Mutating a nanobody against F102

The target is the bacterial protein F102.

Target sequence: MMRDMDLIRLIVLKVDQNDPNGPIEGYTKDEIKYNCMQAIEMGLLKGKVLKDSRRSTPVPANVLLEDLTPAGHDFIDGIQSESNWHKVKDYLLAGGKQITIETIKAAIRALFGAS

Starting nanobody, numbered sequentially along its chain: QVQLVESGGGLVQAGGSLRLSCAVSGRTVGRLYLGWFRQAPGKEREFVAGIWTSDGSTYVADSAKGRFTISRDNAKNSVYLQMDSLKPEDTALYYCAAAWVLGGEHVVRPEDYLYWGQGTQVTVSS

Backbone model:
């Protein structure tokens, strides 16, 4: 199971928008659970990871979600639209950069922001 | 923010029935799991019943199985606990609680719930 920054963005958006219900189309439950855990570990979301003690698996048994952290709000700022997200990804890939929280922030400043 | 308000508690004779209500308000943050817990004097808080608001699937603790039924009314944003064949040992403060969980398992531990109501007292006299 690999970290998916497209899915992490969608998860953070759902929490930010307080979207009451709905699937994240194109992703399995295991992918969603794994990436929710990644978002918590990256400091973007407040929540609790419930491990499956019966299995050695990278996918948690459950993930309790609470809210965005301040870093989560900063992360989603500037990439709420699909168009802007696509531009950020293209910018980073053309520059040979990995897609991380820090490179996304730098790309947002370079593409959309002053200062 | 999710807010939970319980109602419907009271005094009832053994063998009687009560229906508890949990009104949910505030922003909804996805796939809510709602649970009823109870705490008798001198005892730990225990799980009674739970429900996924998304598909209506339920899980009832063994102590309440066959006597208590949990249900939802999404149009009224409410969850109910129908308690039949009440016994004095059902006397407790009853709490409604909620969690946002993406795992699909029933949530039975109190520490896994983020939002709690203030509780409604149920007293069953013999």
């Amino acid at each position: 199971m690999m970290r998916d920054m497209d899915l992490i963005r969608l998860i953070v958006l759902k929490v930010d928008q307080n979207d009451p219900n709905g699937p994240i189309e194109g992703y399995t439950k295991d992918e969603i659970k794994y990436n929710c855990m990644q978002a918590i570990e990256m400091g973007l979301l407040k929540g609790k990871v419930l491990k499956d003690s019966r299995r050695s698996t990278p996918v948690p048994a459950n993930v309790l979600l609470e809210d965005l952290t301040p870093a989560g709000h900063d992360f989603i700022d500037g990439i709420q639209s699909e168009s802007n997200w696509h531009k950020v990804k293209d910018y980073l890939l053309a520059g040979g950069k990995q897609i991380t929280i820090e490179t996304i922030k730098a790309a947002i400043r370079a593409l959309f922001g002053a200062s | 923010q999710v807010q939970l308000v319980e109602s419907g508690g009271g005094l009832v004779q053994a063998g009687g029935s009560l229906r508890l209500s949990c009104a949910v308000s505030g922003r909804t943050v996805g796939r809510l799991y709602l649970g009823w817990f109870r705490q008798a004097p001198g005892k730990e808080r225990e799980f009674v019943a739970g429900i996924w608001t998304s598909d209506g699937s339920t899980y009832v603790a063994d102590s309440a199985k066959g006597r208590f039924t949990i249900s939802r009314d999404n149009a009224k944003n409410s969850v109910y606990l129908q308690m039949d064949s009440l016994k004095p040992e059902d006397t407790a403060l009853y709490y409604c609680a909620a969690a946002w969980v993406l795992g699909g398992e029933h949530v039975v531990r109190p520490e896994d719930y983020l939002y709690w109501g203030q509780g409604t007292q149920v007293t069953v006299s013999s």

Nothing here has been tested at the bench; all structures and effects on binding are a model's predictions.

Mutant 1 changes L to D at position 102 and L to R at position 114, both in the binder's CDR3 loop. The predicted effect is negative. Both mutations trade a hydrophobic side chain for a charged one, which is costly to bury. However, the model places neither design reliably on the target, so contacts cannot explain the result.

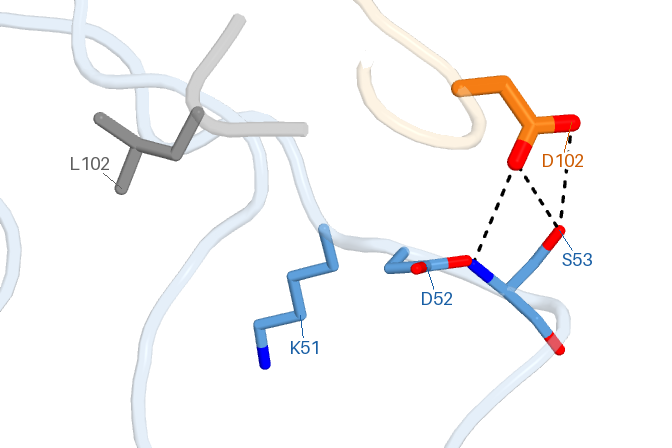
L to D at position 102 near target K51, D52 and S53, with the old binder overlaid on the new pose (old side chain gray, new orange, target blue). Throughout, dashed lines are the polar contacts of just the one model drawn; a bond that most other predictions lack is treated as absent in the text.

Mutant 2 pairs R to V at position 31, in CDR1, with L to D at position 102. By the model, it is less likely to bind than the starting design. Its placement is also uncertain, although the recurring aspartate casts suspicion on a charge at 102.

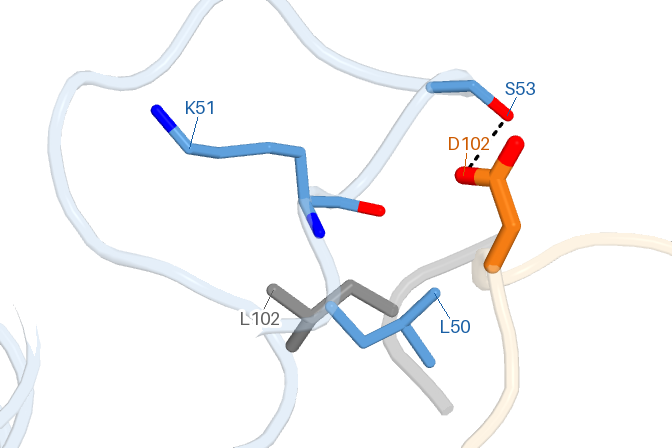
L to D at position 102 near target L50, K51 and S53, with the old binder overlaid on the new pose.

Mutant 3 combines V to Y at position 29, L to V at position 102 and G to S at position 103. The set is predicted to destabilize the complex. Valine keeps position 102 hydrophobic but shortens its reach; without a dependable pose, that is only one possible cause.

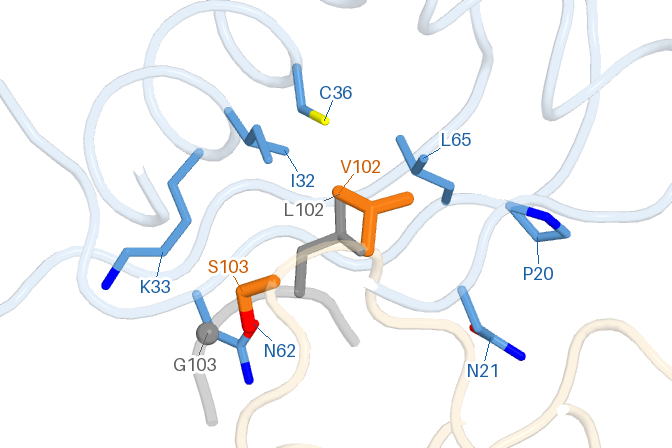
L to V at position 102 and G to S at position 103, near target I32, K33, C36 and L65.

Mutant 4 changes R to K at position 31 and V to N at position 101, with a negative predicted effect. The first mutation preserves charge and the second adds polarity, but there are still no trustworthy contacts to interpret. The starting design remains the running best.

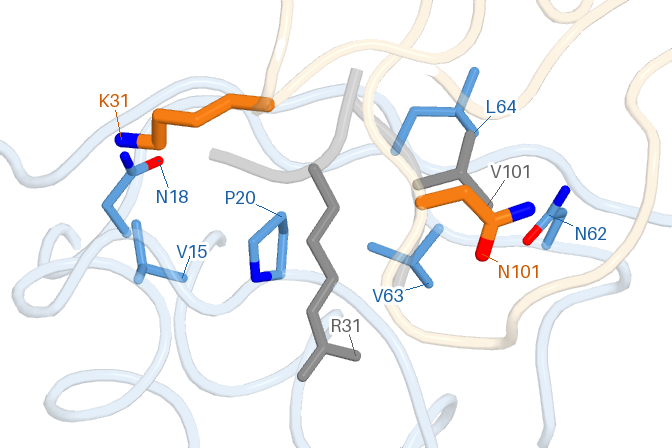
R to K at position 31 and V to N at position 101 near target N18, P20 and L64, with the old binder overlaid on the new pose.

Mutant 5 changes G to V at position 103 and V to Q at position 107, both in CDR3. The predicted effect is strongly positive, and the binder now takes a well-defined position. Its V103 rests against target helix residues K29, I32 and K33, while its Q107 hydrogen bonds to target N62. Valine plausibly suits the isoleucine and the hydrocarbon stems of the lysines, where glycine offers no side chain, and glutamine supplies an amide that valine lacks. Neither mutation can be credited alone, and both enter the running best.

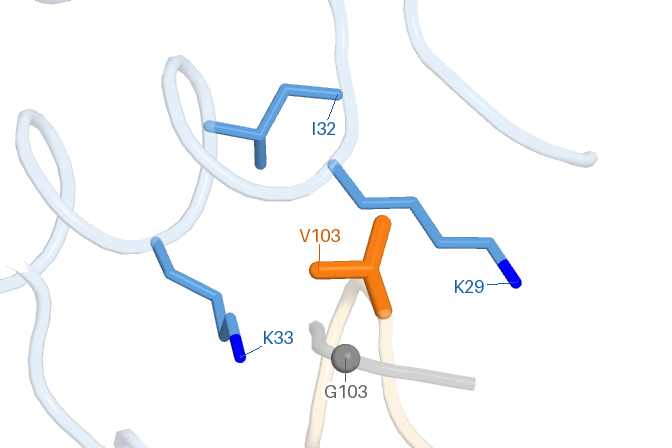
G to V at position 103 beside target K29, I32 and K33, with the old binder overlaid on the new pose.

Mutant 6 carries T to Q at position 28, S to W at position 54 and Y to N at position 115. The predicted effect is about neutral. A backbone hydrogen bond between binder T28 and target N18 gives way to a glancing contact. Binder position 54, in CDR2, loses its faint contact with target P20, as does position 115 with target L65 and E66. These contacts appear peripheral, and the mutations are not kept.

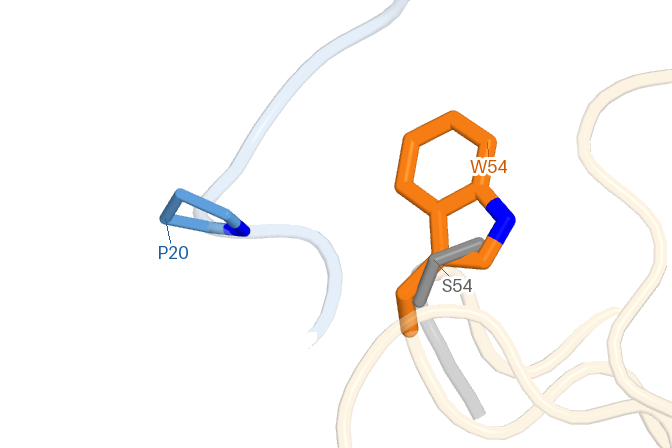
S to W at position 54, shown with target P20.

Mutant 7 changes L to I at both positions 102 and 114, and is less likely to bind, by the model. Binder L102 nestles among target I11, I32, C36 and L65; isoleucine exchanges C36 for I24. At binder position 114, isoleucine keeps target L64 but loses K48. Since hydrophobicity hardly changes, shape is the likely issue: isoleucine branches closer to the backbone and may fit one or both sites less well.

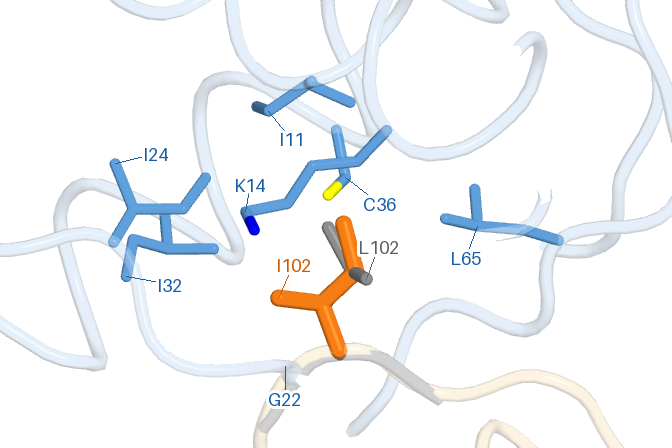
L to I at position 102 among target I11, I24, I32, C36 and L65.

Mutant 8 introduces Q to P at position 107, Y to H at position 113 and L to V at position 114. These are predicted to destabilize the complex greatly, and no reliable pose remains. In the running best, Q107 bonds to target N62, Y113 grazes target L64, and L114 lies against target K48 and L64. Proline removes the amide and restricts the backbone, while the other mutations shrink side chains, so both contacts and loop shape may suffer.

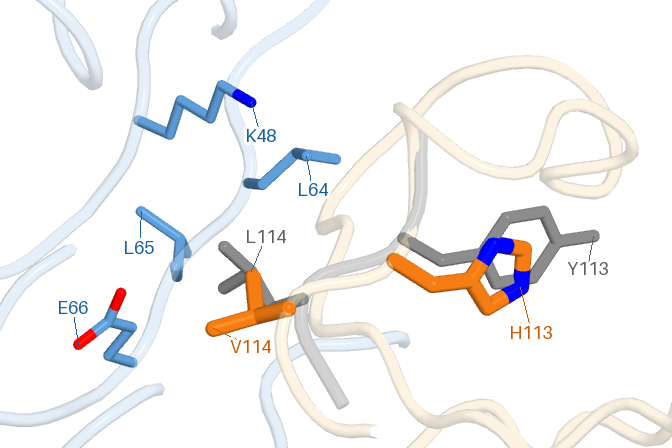
L to V at position 114 and Y to H at position 113, near target K48, L64, L65 and E66.

Mutant 9 changes G to S at position 30, W to F at position 100 and D to E at position 112. The model finds it more likely to bind. Binder F100 gives up tryptophan's contacts with target K14 and N18, but retains packing with V15 and L65 and the main-chain hydrogen bond to L65. Binder E112, one methylene longer than aspartate, still bonds to target N62 and also reaches L50. Binder S30 loses glycine's light contacts with target N18, D19 and P20. A more compact ring or the added reach could explain the gain, and all three mutations join the running best.

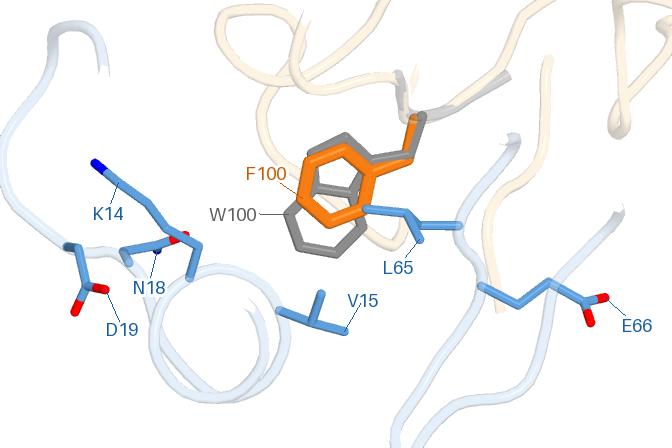
W to F at position 100 beside target K14, V15, N18 and L65.

Mutant 10 combines A to R at position 99, F to P at position 100 and L to N at position 102. The predicted effect is strongly negative, leaving the binder's placement uncertain. Arginine adds bulk and charge where alanine just brushes target L64. Proline removes the aromatic ring and the backbone NH, potentially disturbing pairing with target L65. Asparagine puts a polar group where leucine meets target I11, I32 and L65. Any of these could be damaging.

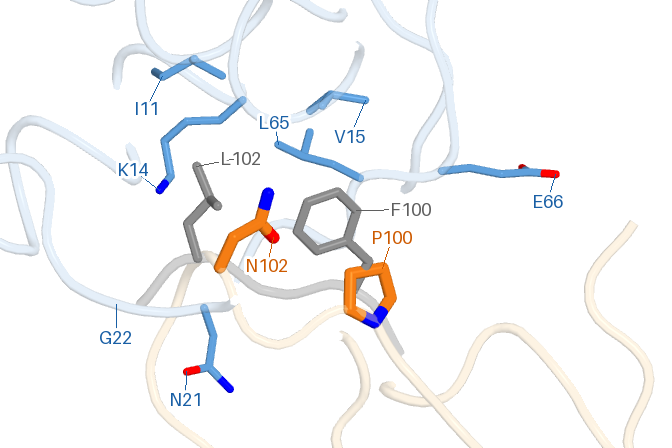
L to N at position 102 and F to P at position 100, near target I11, V15 and L65.

Mutant 11 pairs R to S at position 31 with L to I at position 102, and is predicted to destabilize the complex. Serine removes a positive charge near target K14, bonds to N18 and meets P20, while isoleucine retains target I11, I32 and L65 and adds K14. These look like local gains, but elsewhere binder E112 loses its bond to target N62 and binder L114 leaves target K48. A second setback involving isoleucine suggests that position 102 prefers leucine, though neither mutant isolates it.

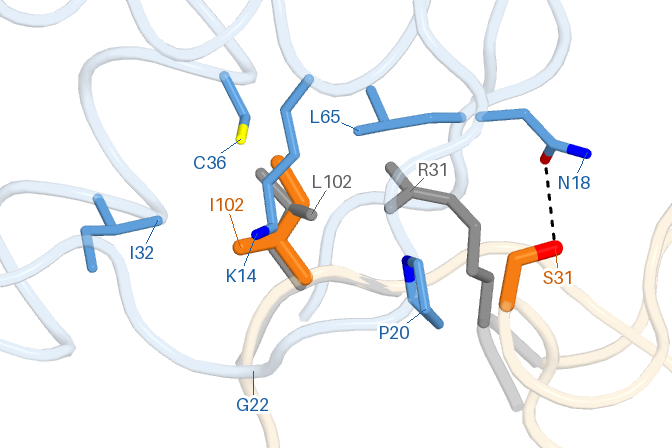
L to I at position 102 and R to S at position 31, near target K14, N18, P20, I32 and L65.

Mutant 12 changes W to Y at position 52 and V to T at position 101. Its predicted effect is negative. Neither residue at 52 has a lasting target contact. Binder V101 packs against target L64, whereas the similarly sized but polar threonine only skims N62 and V63. Binder E112 also loses its bond to target N62. These losses may outweigh new contacts of binder L102 with target C36 and binder E105 with target K33.

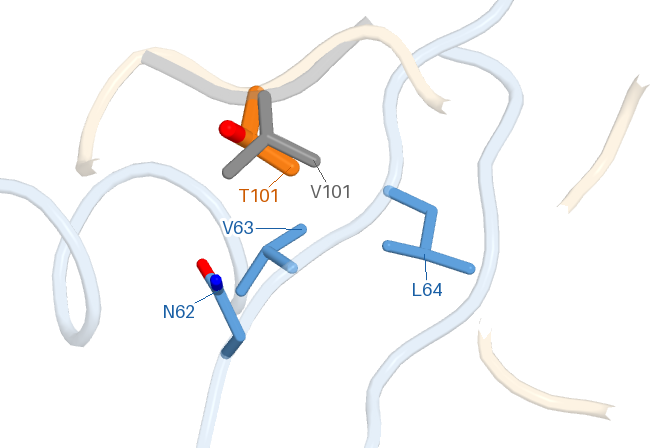
V to T at position 101 beside target N62, V63 and L64.

Mutant 13 changes Q to V at position 107 and E to D at position 112, restoring two starting residues. It is far less likely to bind, by the model, and has no settled pose. Both outgoing residues bond to target N62, and the glutamate also meets L50. Because mutant 5 docks well with D112, suspicion falls mainly on position 107. Binder V103 is evidently not enough to hold the pose here.

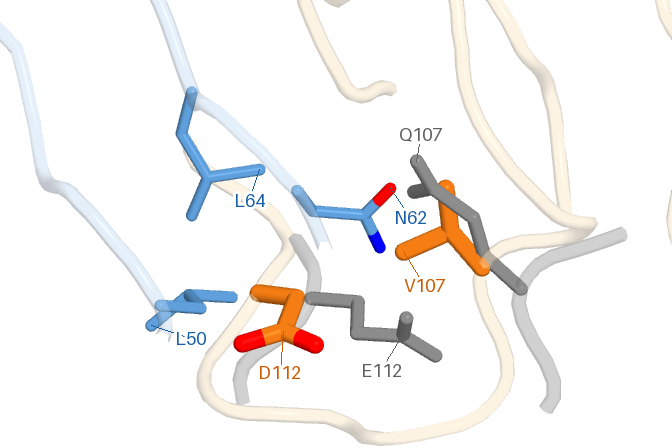
E to D at position 112 and Q to V at position 107, near target L50, N62 and L64.

Mutant 14 changes Y to S at position 33, in CDR1, and D to G at position 55, in CDR2. The pair is predicted to stabilize the complex and is carried into the running best. Neither position contacts the target consistently, before or after, so the effect is probably indirect, perhaps through CDR3 settling differently. Binder L102 gains target C36, V103 gains a backbone hydrogen bond to target N62, and E105 forms a salt bridge with target K29. Meanwhile, binder Q107 and E112 lose their bonds to target N62 and L114 loses target K48, so those contacts appear dispensable.

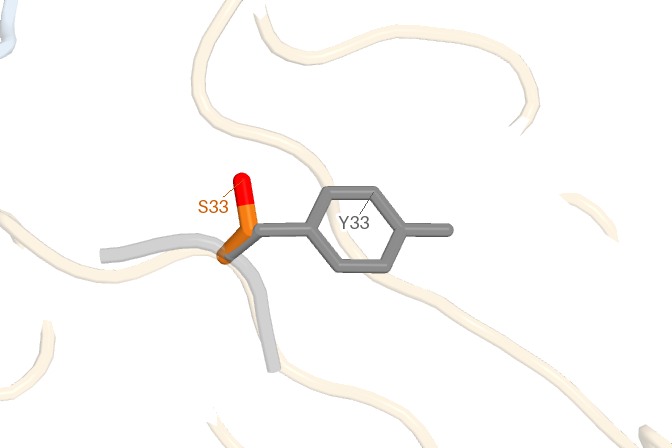
Y to S at position 33, with no target residue near enough to draw.

Mutant 15 introduces L to P at position 102 and Y to D at position 113. The predicted effect is strongly negative, and the model cannot place the binder with confidence. Proline is unlikely to fill leucine's space among target I11, K14, I32, C36 and L65, and may distort the loop. Aspartate replaces an aromatic ring near target L64 with a charge, which could also contribute.

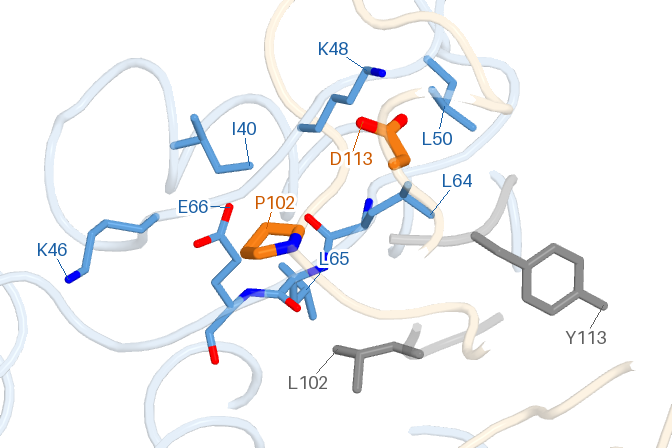
L to P at position 102 and Y to D at position 113, overlaid on the earlier design's pose with target K48, L50, L64 and L65.

Mutant 16 changes E to H at position 105 and Y to I at position 113. Binding becomes far less likely, by the model, with no dependable pose. Histidine cannot reproduce glutamate's salt bridge to target K29. Binder Y113 makes only slight contact with target L64, yet every mutant replacing it fares badly. It may support the loop's shape, although it is never mutated alone.

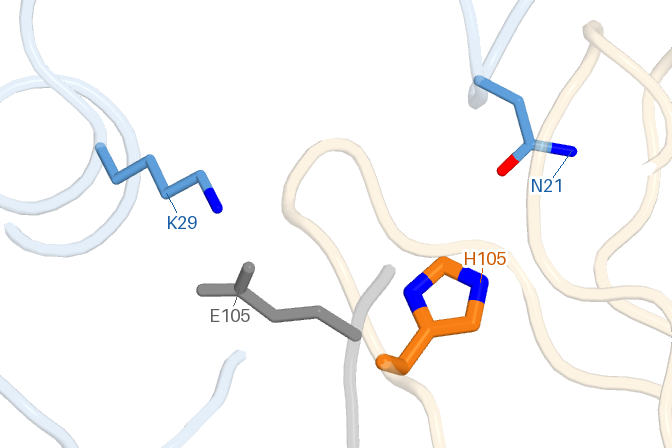
E to H at position 105, shown with target N21 and K29.

The overall best is mutant 14, which has a confidently modelled interface and is predicted to be far more likely to bind than the starting design. It carries S30, S33, G55, F100, V103, Q107 and E112.

Final sequence: QVQLVESGGGLVQAGGSLRLSCAVSGRTVSRLSLGWFRQAPGKEREFVAGIWTSGGSTYVADSAKGRFTISRDNAKNSVYLQMDSLKPEDTALYYCAAAFVLVGEHQVRPEEYLYWGQGTQVTVSS

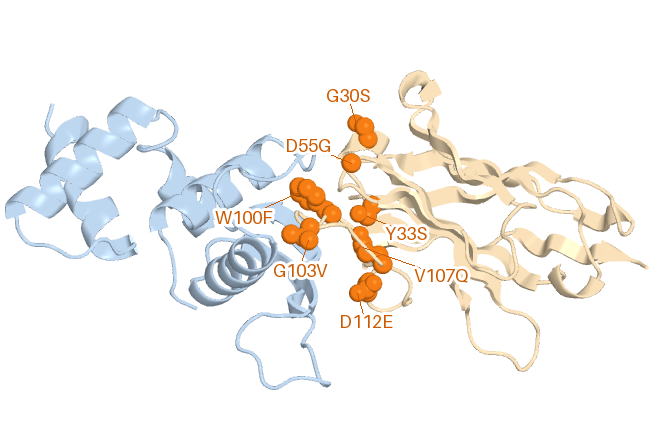
The final complex, with the target pale blue, the binder pale orange and side chains that differ from the start as orange spheres.

Against F102, the predictions favor a hydrophobic CDR3 stretch spanning the target's helices and a neighboring strand. Binder position 100 suits an aromatic ring against target V15, P20 and L65, with its backbone free to pair with L65. Position 101 suits valine against target L64, position 102 leucine among target I11, I32, C36 and L65, and position 103 valine against target K29, I32 and K33. Around this core, binder E105 and R27 offer charges complementary to target K29 and D67, respectively, while binder R31 packs against target D19 and P20, E112 against target L50, and L114 against target E66.

The predictions also favor keeping binder Q107 and Y113 and the small pair S33 and G55, despite their lack of substantial final contacts. With the caution that every mutation comes in a combination, they argue against polar residues at 101 or 102, isoleucine or valine at 102, proline at 100, 102 or 107, and losing the negative charge at 105.